# Fitting an antibody Fv to a cold shock protein

The surface this Fv covers, on a cold shock protein from Acholeplasmataceae, is a sheet of exposed aromatic side chains bordered by charged residues and loops. None of these binders has been made or assayed, so the structures and binding effects are all computed.

Target: MQDKKEQGTCRWFSKDKGYGFIISADGKDIFVHYSSIQTEVFGRKTLNENDKVEFTVKEGDRGAQAVDVVVVNE

Starting Fv: VH: QITLKESGPTLVKPTQTLTLTCTFSGFSLDNDLVLLSWIRQPPGKALEWLASIDYADYKSNNPSLKSRLTVTKDTSKNQVVLTMTNMDPVDTATYYCARKDFGFGDEDAFDIWGQGTLVTVSS VL: DIQMTQSPSSLSTSVGDRVTITCRASQDIIYMLAWYQQKPGKAPKLLIYAADKLESGVASRFSGSGSGTDFTFTISSLQPEDVATYFCQQSWEVPLTFGQGTKLEIK

Structure prediction before any mutation:
Amino acid sequence: MQDKKEQGTCRWFSKDKGYGFIISADGKDIFVHYSSIQTEVFGRKTLNENDKVEFTVKEGDRGAQAVDVVVVNE
Amino acid sequence: QITLKESGPTLVKPTQTLTLTCTFSGFSLDNDLVLLSWIRQPPGKALEWLASIDYADYKSNNPSLKSRLTVTKDTSKNQVVLTMTNMDPVDTATYYCARKDFGFGDEDAFDIWGQGTLVTVSS
Amino acid sequence: DIQMTQSPSSLSTSVGDRVTITCRASQDIIYMLAWYQQKPGKAPKLLIYAADKLESGVASRFSGSGSGTDFTFTISSLQPEDVATYFCQQSWEVPLTFGQGTKLEIK
């Protein structure tokens, strides 16, 4: 089984809280924890508002989260 | 059924270190997308957020108290522990443990609270 | 830090009346606001999250509205069991901060 890669846009991310949300292509909010971000800025895993991202959705009992999140250039 | 219960001393002298334990049940702080916070309320005053720890061991502290606060978890015991150093009479408050469930979307709102424990700091 | 200012600080009104409480943030918090009810000697209870979303199991007479810096909490028809103190809370940035509360009483 292949994991599906999805694209979306960072809605917001807080380094102080350690998490944020991505808007998927279909308009849904998807939780992202800093530990699932692959991209580093000055040695920190973070995102900026409106960053374009690629990620995989991990489904869980309590909801979905984004994993293997990378910022992508266009 | 989800429960949180705070425990620890109710009377502390100035300069002493306070250690409070939140014992929880009905969820996993390793496997569920949740966060626990310590929040206090001085008598007759507003609530003040102190510190949080989440399922992935990410910690955050109120910057005004950062040097005084340590939060840790022991998921084998279903406990979160707050340590607060150099207690002062102004720290007299009811201390709450509260839970946020990340599965509700993009806000920090605390859906489950413990009953709270009053800690009095007095010489 | 983001200061949350509630108005009024206290309110006394009659059963069946519409109650309105406001909360102002010192800076834009978009919709990152929650409302809590607290009865004496008890922990807060979450009523509204994300400014306008009703928590599961909460009576439909409670509602919230607003965005940016100005938020409103409404009880459409006050009931005797609604006597409590009500707080807003912002979650846009750390430290998370709470309003000072509005004490609601029945005449």

Numbering runs sequentially along each chain, and residues without a heavy-chain or light-chain label belong to the target. Each candidate is built on the incumbent, the best design so far, and compared with it.

## CDR-H2, CDR-L3 and the K15–K17 loop

One candidate combines heavy-chain Y55→S with light-chain V94→S and P95→T. The tyrosine rests on target F31 and H33, the valine on D16, and the proline has no stable contact. For this variant, we'd expect weaker binding than the incumbent's. No reliable pose emerges, so lost packing and a loosened CDR-L3 are both only possibilities.

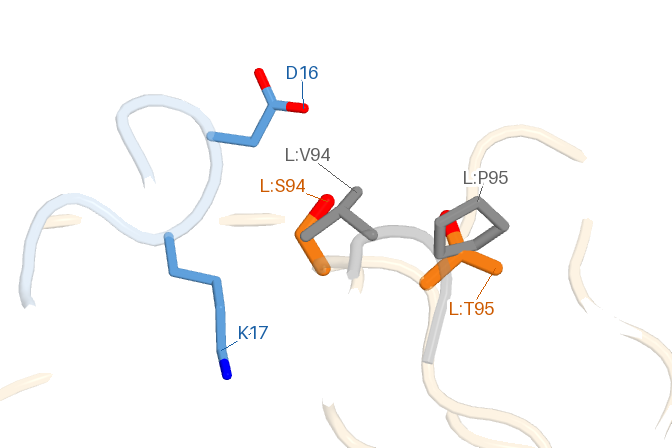
Light-chain V94→S and P95→T near target D16 and K17, with old side chains gray, new ones orange and target residues blue. Throughout, dashed lines are the polar contacts of just the one model drawn; some don't hold up in repeat predictions, and the text doesn't count them.

Heavy-chain Y58→R replaces a tyrosine that hydrogen-bonds to the target's K15 backbone and lies against K17, G18 and Y34. With this mutation, predicted affinity falls sharply. The arginine cannot be placed with confidence, but it plausibly sacrifices ring packing while bringing positive charge toward the target's lysines.

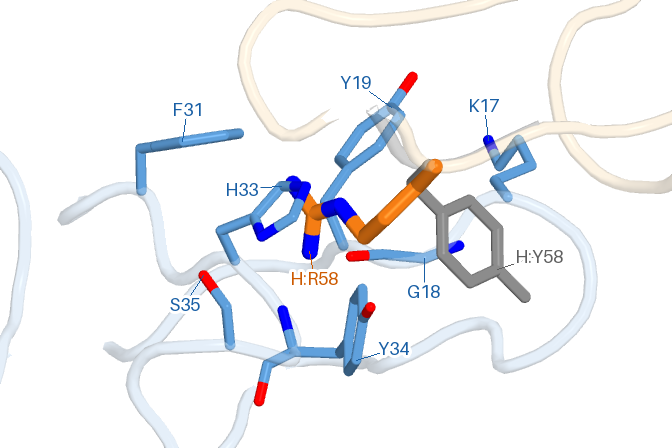
Heavy-chain Y58→R overlaid on the earlier pose, near target K17, G18, H33 and Y34.

Heavy-chain S60→A alters a serine that only grazes target D16. This variant is predicted to bind less tightly than the incumbent. Its pose is uncertain, and so faint a contact does not explain the loss.

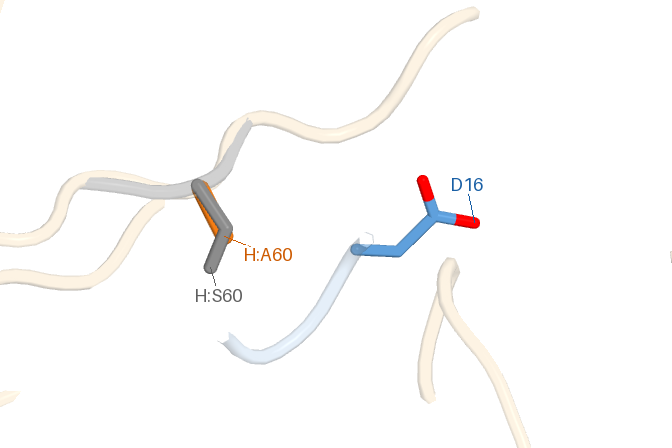
Heavy-chain S60→A overlaid on the earlier pose, beside target D16.

Heavy-chain L33→G, Y55→L and R99→W come together. The leucine touches target Q65, the tyrosine covers F31 and H33, and the arginine sits near the like-charged R62. Judged against the incumbent, the set diminishes modelled binding. There is no dependable pose; lost packing may outweigh any relief of repulsion, but no single mutation can be blamed.

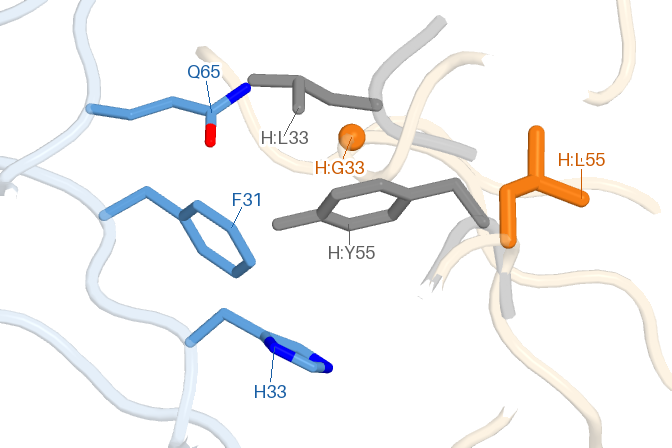
Heavy-chain Y55→L and L33→G with target F31, H33 and Q65.

Light-chain V94→T changes the CDR-L3 valine lying against target D16. Once it is introduced, the predicted interaction strengthens greatly, and this candidate becomes the incumbent. Threonine keeps the D16 contact, and probably suits that polar loop by adding a hydroxyl to valine's branched shape. Elsewhere, heavy-chain D32 gains a salt bridge to R62, while heavy-chain Y55 and Y58 gain hydrogen bonds to Q65 and the D16 backbone, respectively. Heavy-chain D54 loses its packing against H33 but keeps its hydrogen bond.

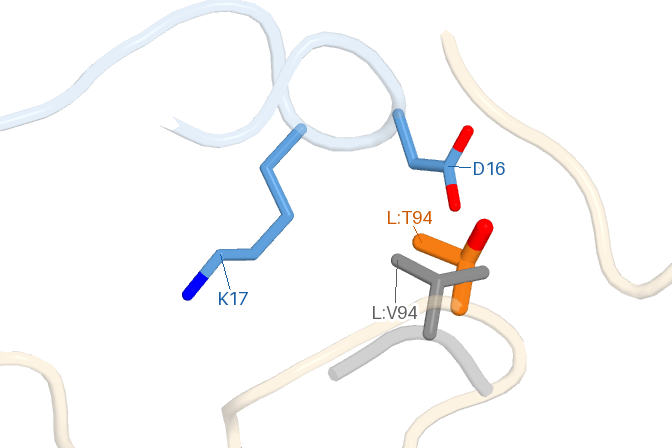
Light-chain V94→T with target D16 and K17.

## The light chain at W12 and D16

Light-chain M32→F swaps a CDR-L1 methionine that leans on target W12. The mutation likely disfavors complex formation. Phenylalanine still meets W12, but light-chain Y31 loses its hydrogen bond there and heavy-chain D106 stops packing against D29. A rigid ring may accommodate its neighbors less well than flexible methionine.

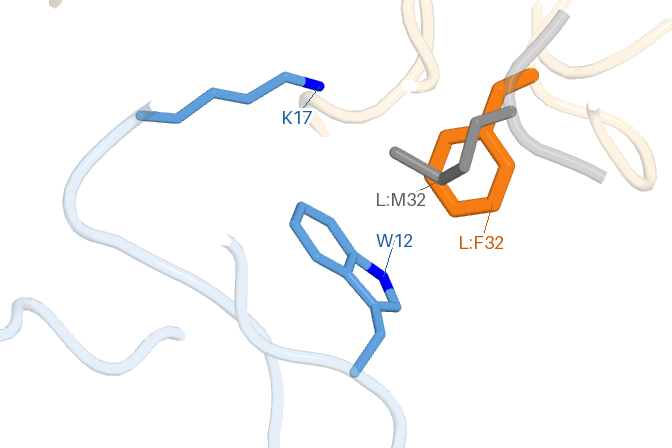
Light-chain M32→F with target W12 and K17.

Light-chain T94→S removes a methyl group from the threonine contacting target D16. Here we'd expect binding to be weaker than the incumbent's. Serine only brushes D16 and K17, although light-chain W92 gains contact with W12. Taken with valine, this suggests the site rewards a hydroxyl and a branched shape together.

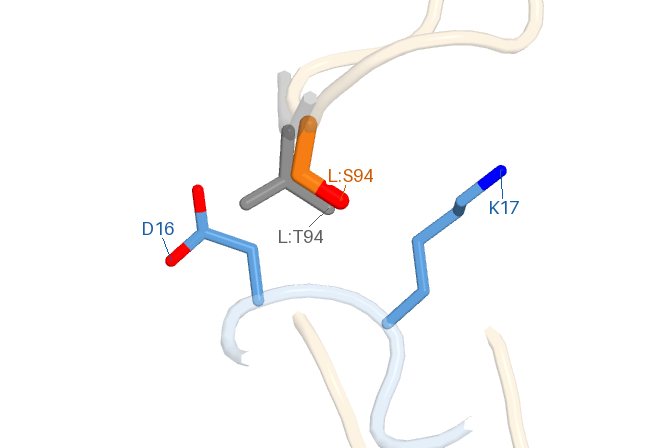
Light-chain T94→S with target D16 and K17.

## The heavy chain over the aromatic strands

Another candidate carries heavy-chain D54→K, S60→T and F102→T. The aspartate hydrogen-bonds to target H33, the serine skims D16, and the phenylalanine nestles among Y19, F21 and F31. With these mutations, computed affinity falls steeply. No trustworthy pose results. Removing a central ring and reversing the charge beside H33 could each be costly, but their effects cannot be separated here.

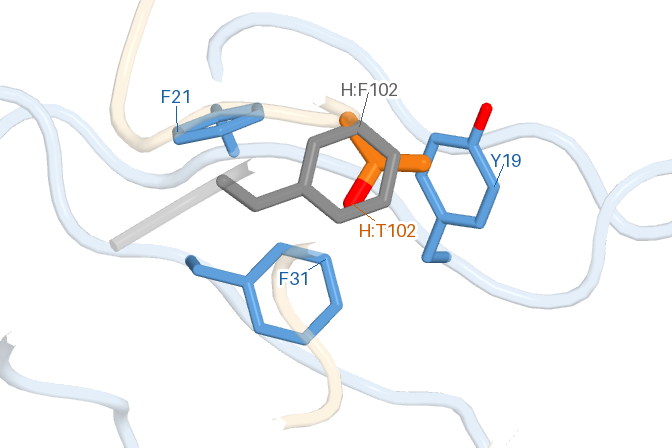
Heavy-chain F102→T overlaid on the earlier pose, with target Y19, F21 and F31.

Heavy-chain D108→V replaces a CDR-H3 aspartate that forms a salt bridge with target K17, hydrogen-bonds to Y19 and sits against W12 and Y19. The variant is predicted to bind far less tightly than the incumbent. Valine makes no lasting contact, and heavy-chain K100, F102 and D106 lose interactions with Y19, F21 and W12, respectively, though light-chain W92 picks up W12. The carboxylate probably anchors much of the loop.

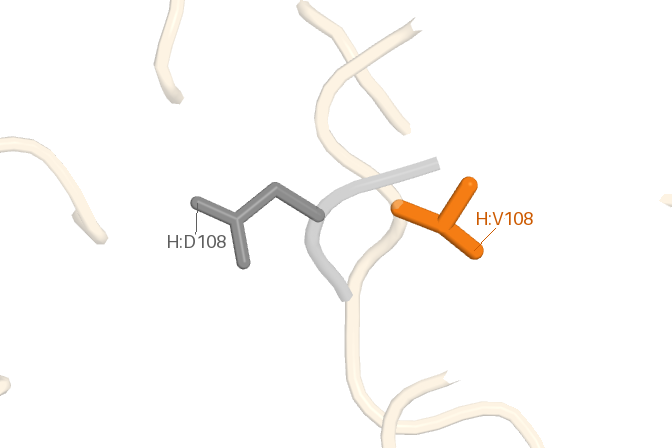
Heavy-chain D108→V, with the old binder overlaid on the new pose and no target residue near enough to draw.

Heavy-chain Y55→F, F104→V and E107→H arrive as a set. The tyrosine contacts target F31 and H33 and hydrogen-bonds to Q65, the phenylalanine touches R62, and the glutamate has no regular partner. Against the incumbent, the set improves predicted binding, and all three are carried forward. Heavy-chain F55 keeps the ring contacts without the hydrogen bond, heavy-chain V104 leaves R62, and heavy-chain H107 just reaches F21. Light-chain Y31 also slips off R11. These contacts do not explain the gain, and no one mutation earns the credit.

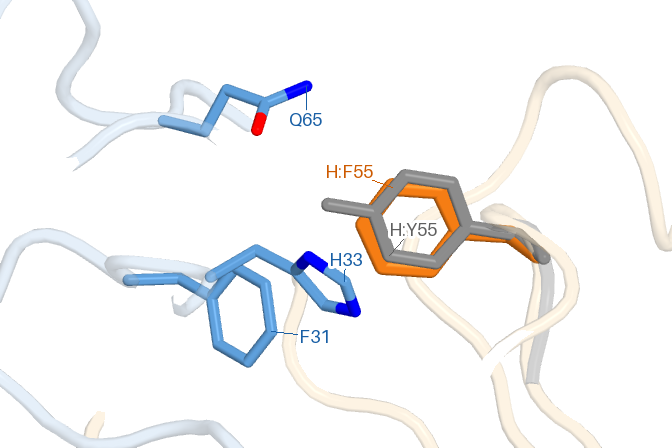
Heavy-chain Y55→F with target F31, H33 and Q65.

Heavy-chain D54→G removes the side chain hydrogen-bonded to target H33. Once it is introduced, the modelled interaction weakens greatly. Glycine makes no stable contact, and heavy-chain Y58 trades G18, Y34 and the D16 backbone for Y19. The aspartate may both hold H33 and help position the rest of CDR-H2.

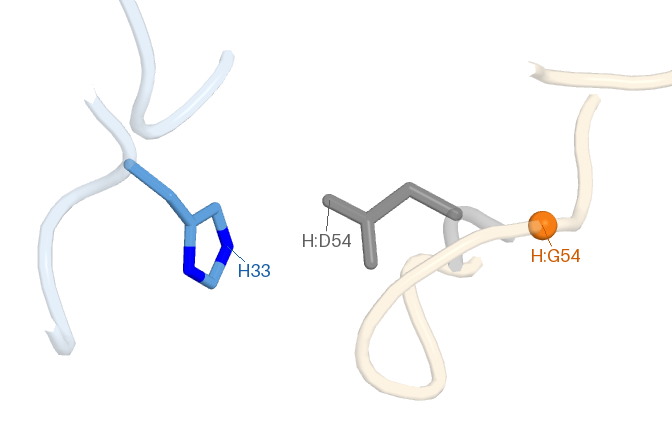
Heavy-chain D54→G with target H33.

## Around the rim of the aromatic patch

Light-chain L96→N changes a CDR-L3 leucine in glancing contact with target K17. This likely disfavors complex formation. Asparagine finds no steady partner, and although light-chain Y31 engages R11, heavy-chain F102 and D108 lose packing against F21 and W12, respectively. The leucine's hydrophobic bulk may help support CDR-H3.

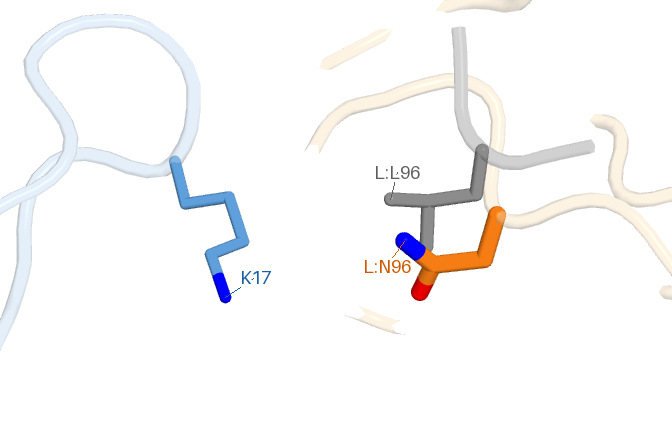
Light-chain L96→N with target K17.

Heavy-chain D32→P, L35→A and A56→N alter an aspartate salt-bridged to target R62, a leucine grazing Y19 and an alanine against H33. For this candidate, we'd expect much weaker binding than the incumbent's. Proline touches Q65 instead, the new alanine has no consistent contact, and asparagine keeps H33 while hydrogen-bonding to Y34. Heavy-chain L33, F55 and F102 lose Q65, F31 and F21, respectively. The missing salt bridge and disturbed packing plausibly outweigh the gains, though the mutations cannot be judged individually.

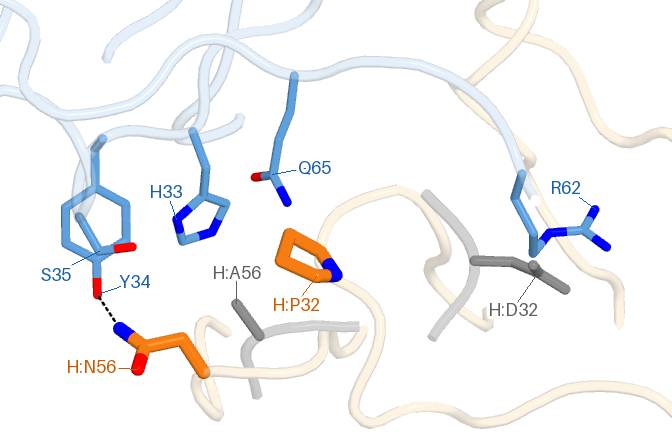
Heavy-chain A56→N and D32→P with target H33, Y34, R62 and Q65.

Light-chain Y31→D replaces a CDR-L1 tyrosine hydrogen-bonded to target W12. With this mutation, predicted affinity falls. Aspartate forms a salt bridge with R11, but the W12 bond disappears, along with contacts from heavy-chain G26 to R62, heavy-chain F102 to F21 and heavy-chain D108 to W12. An exposed charge pair apparently cannot repay those losses.

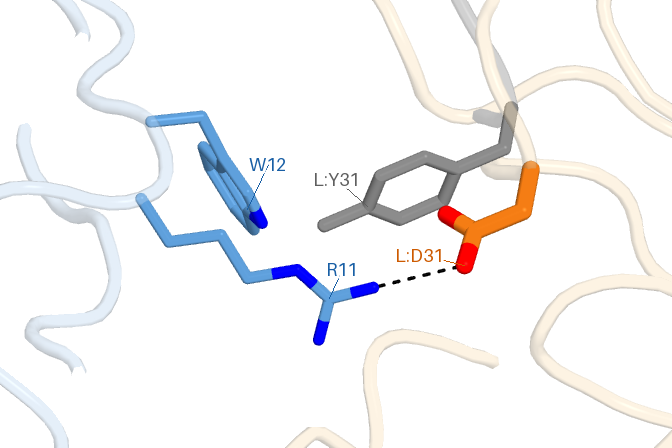
Light-chain Y31→D with target R11 and W12.

Light-chain I30→R changes a CDR-L1 isoleucine with no persistent target contact. The variant is predicted to bind more tightly than the incumbent, and takes its place. Arginine forms a salt bridge with target E49, and light-chain Y31 settles against R11. The long, positive side chain probably helps by reaching a new partner without giving up an existing one.

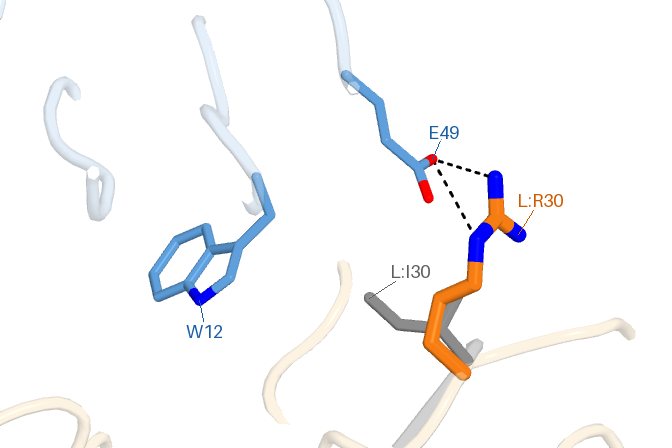
Light-chain I30→R with target W12 and E49.

## The interface as a whole

The best design of the series carries heavy-chain Y55→F, F104→V and E107→H with light-chain I30→R and V94→T. It is predicted to bind far better than the start, and its interface is modelled with confidence.

Its sequence: VH: QITLKESGPTLVKPTQTLTLTCTFSGFSLDNDLVLLSWIRQPPGKALEWLASIDFADYKSNNPSLKSRLTVTKDTSKNQVVLTMTNMDPVDTATYYCARKDFGVGDHDAFDIWGQGTLVTVSS VL: DIQMTQSPSSLSTSVGDRVTITCRASQDIRYMLAWYQQKPGKAPKLLIYAADKLESGVASRFSGSGSGTDFTFTISSLQPEDVATYFCQQSWETPLTFGQGTKLEIK

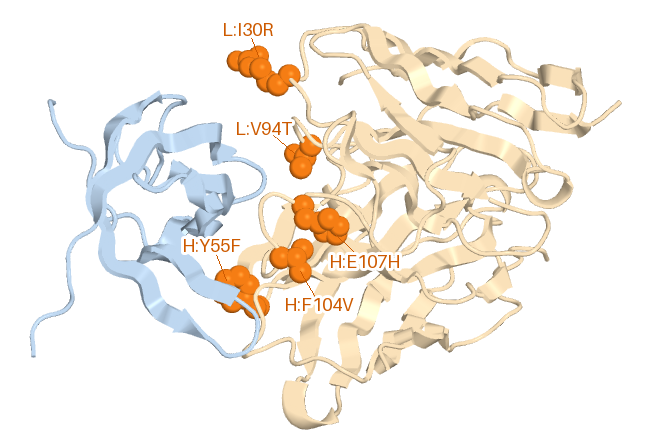
The whole final complex, with the target pale blue, the binder pale orange and side chains that differ from the start as orange spheres.

The predictions favor aromatic rings over this target's aromatic face: heavy-chain F102 on Y19, F21 and F31, heavy-chain F55 on F31 and H33, and heavy-chain Y58 between Y34 and the K15–K17 loop. Only the last is supported by a single mutation. They also favor aspartates at heavy-chain 54 for H33 and heavy-chain 108 for K17 and Y19, and less certainly at heavy-chain 32 for R62.

The preferred light-chain residues are a branched, polar threonine at 94 facing target D16, a flexible methionine at 32 and tyrosine at 31 beside target W12, and arginine at 30 reaching target E49. The predictions argue against stripping the anchoring carboxylates, trading contacting tyrosines for charges, or treating marginal contacts such as heavy-chain S60 and light-chain L96 as free to change.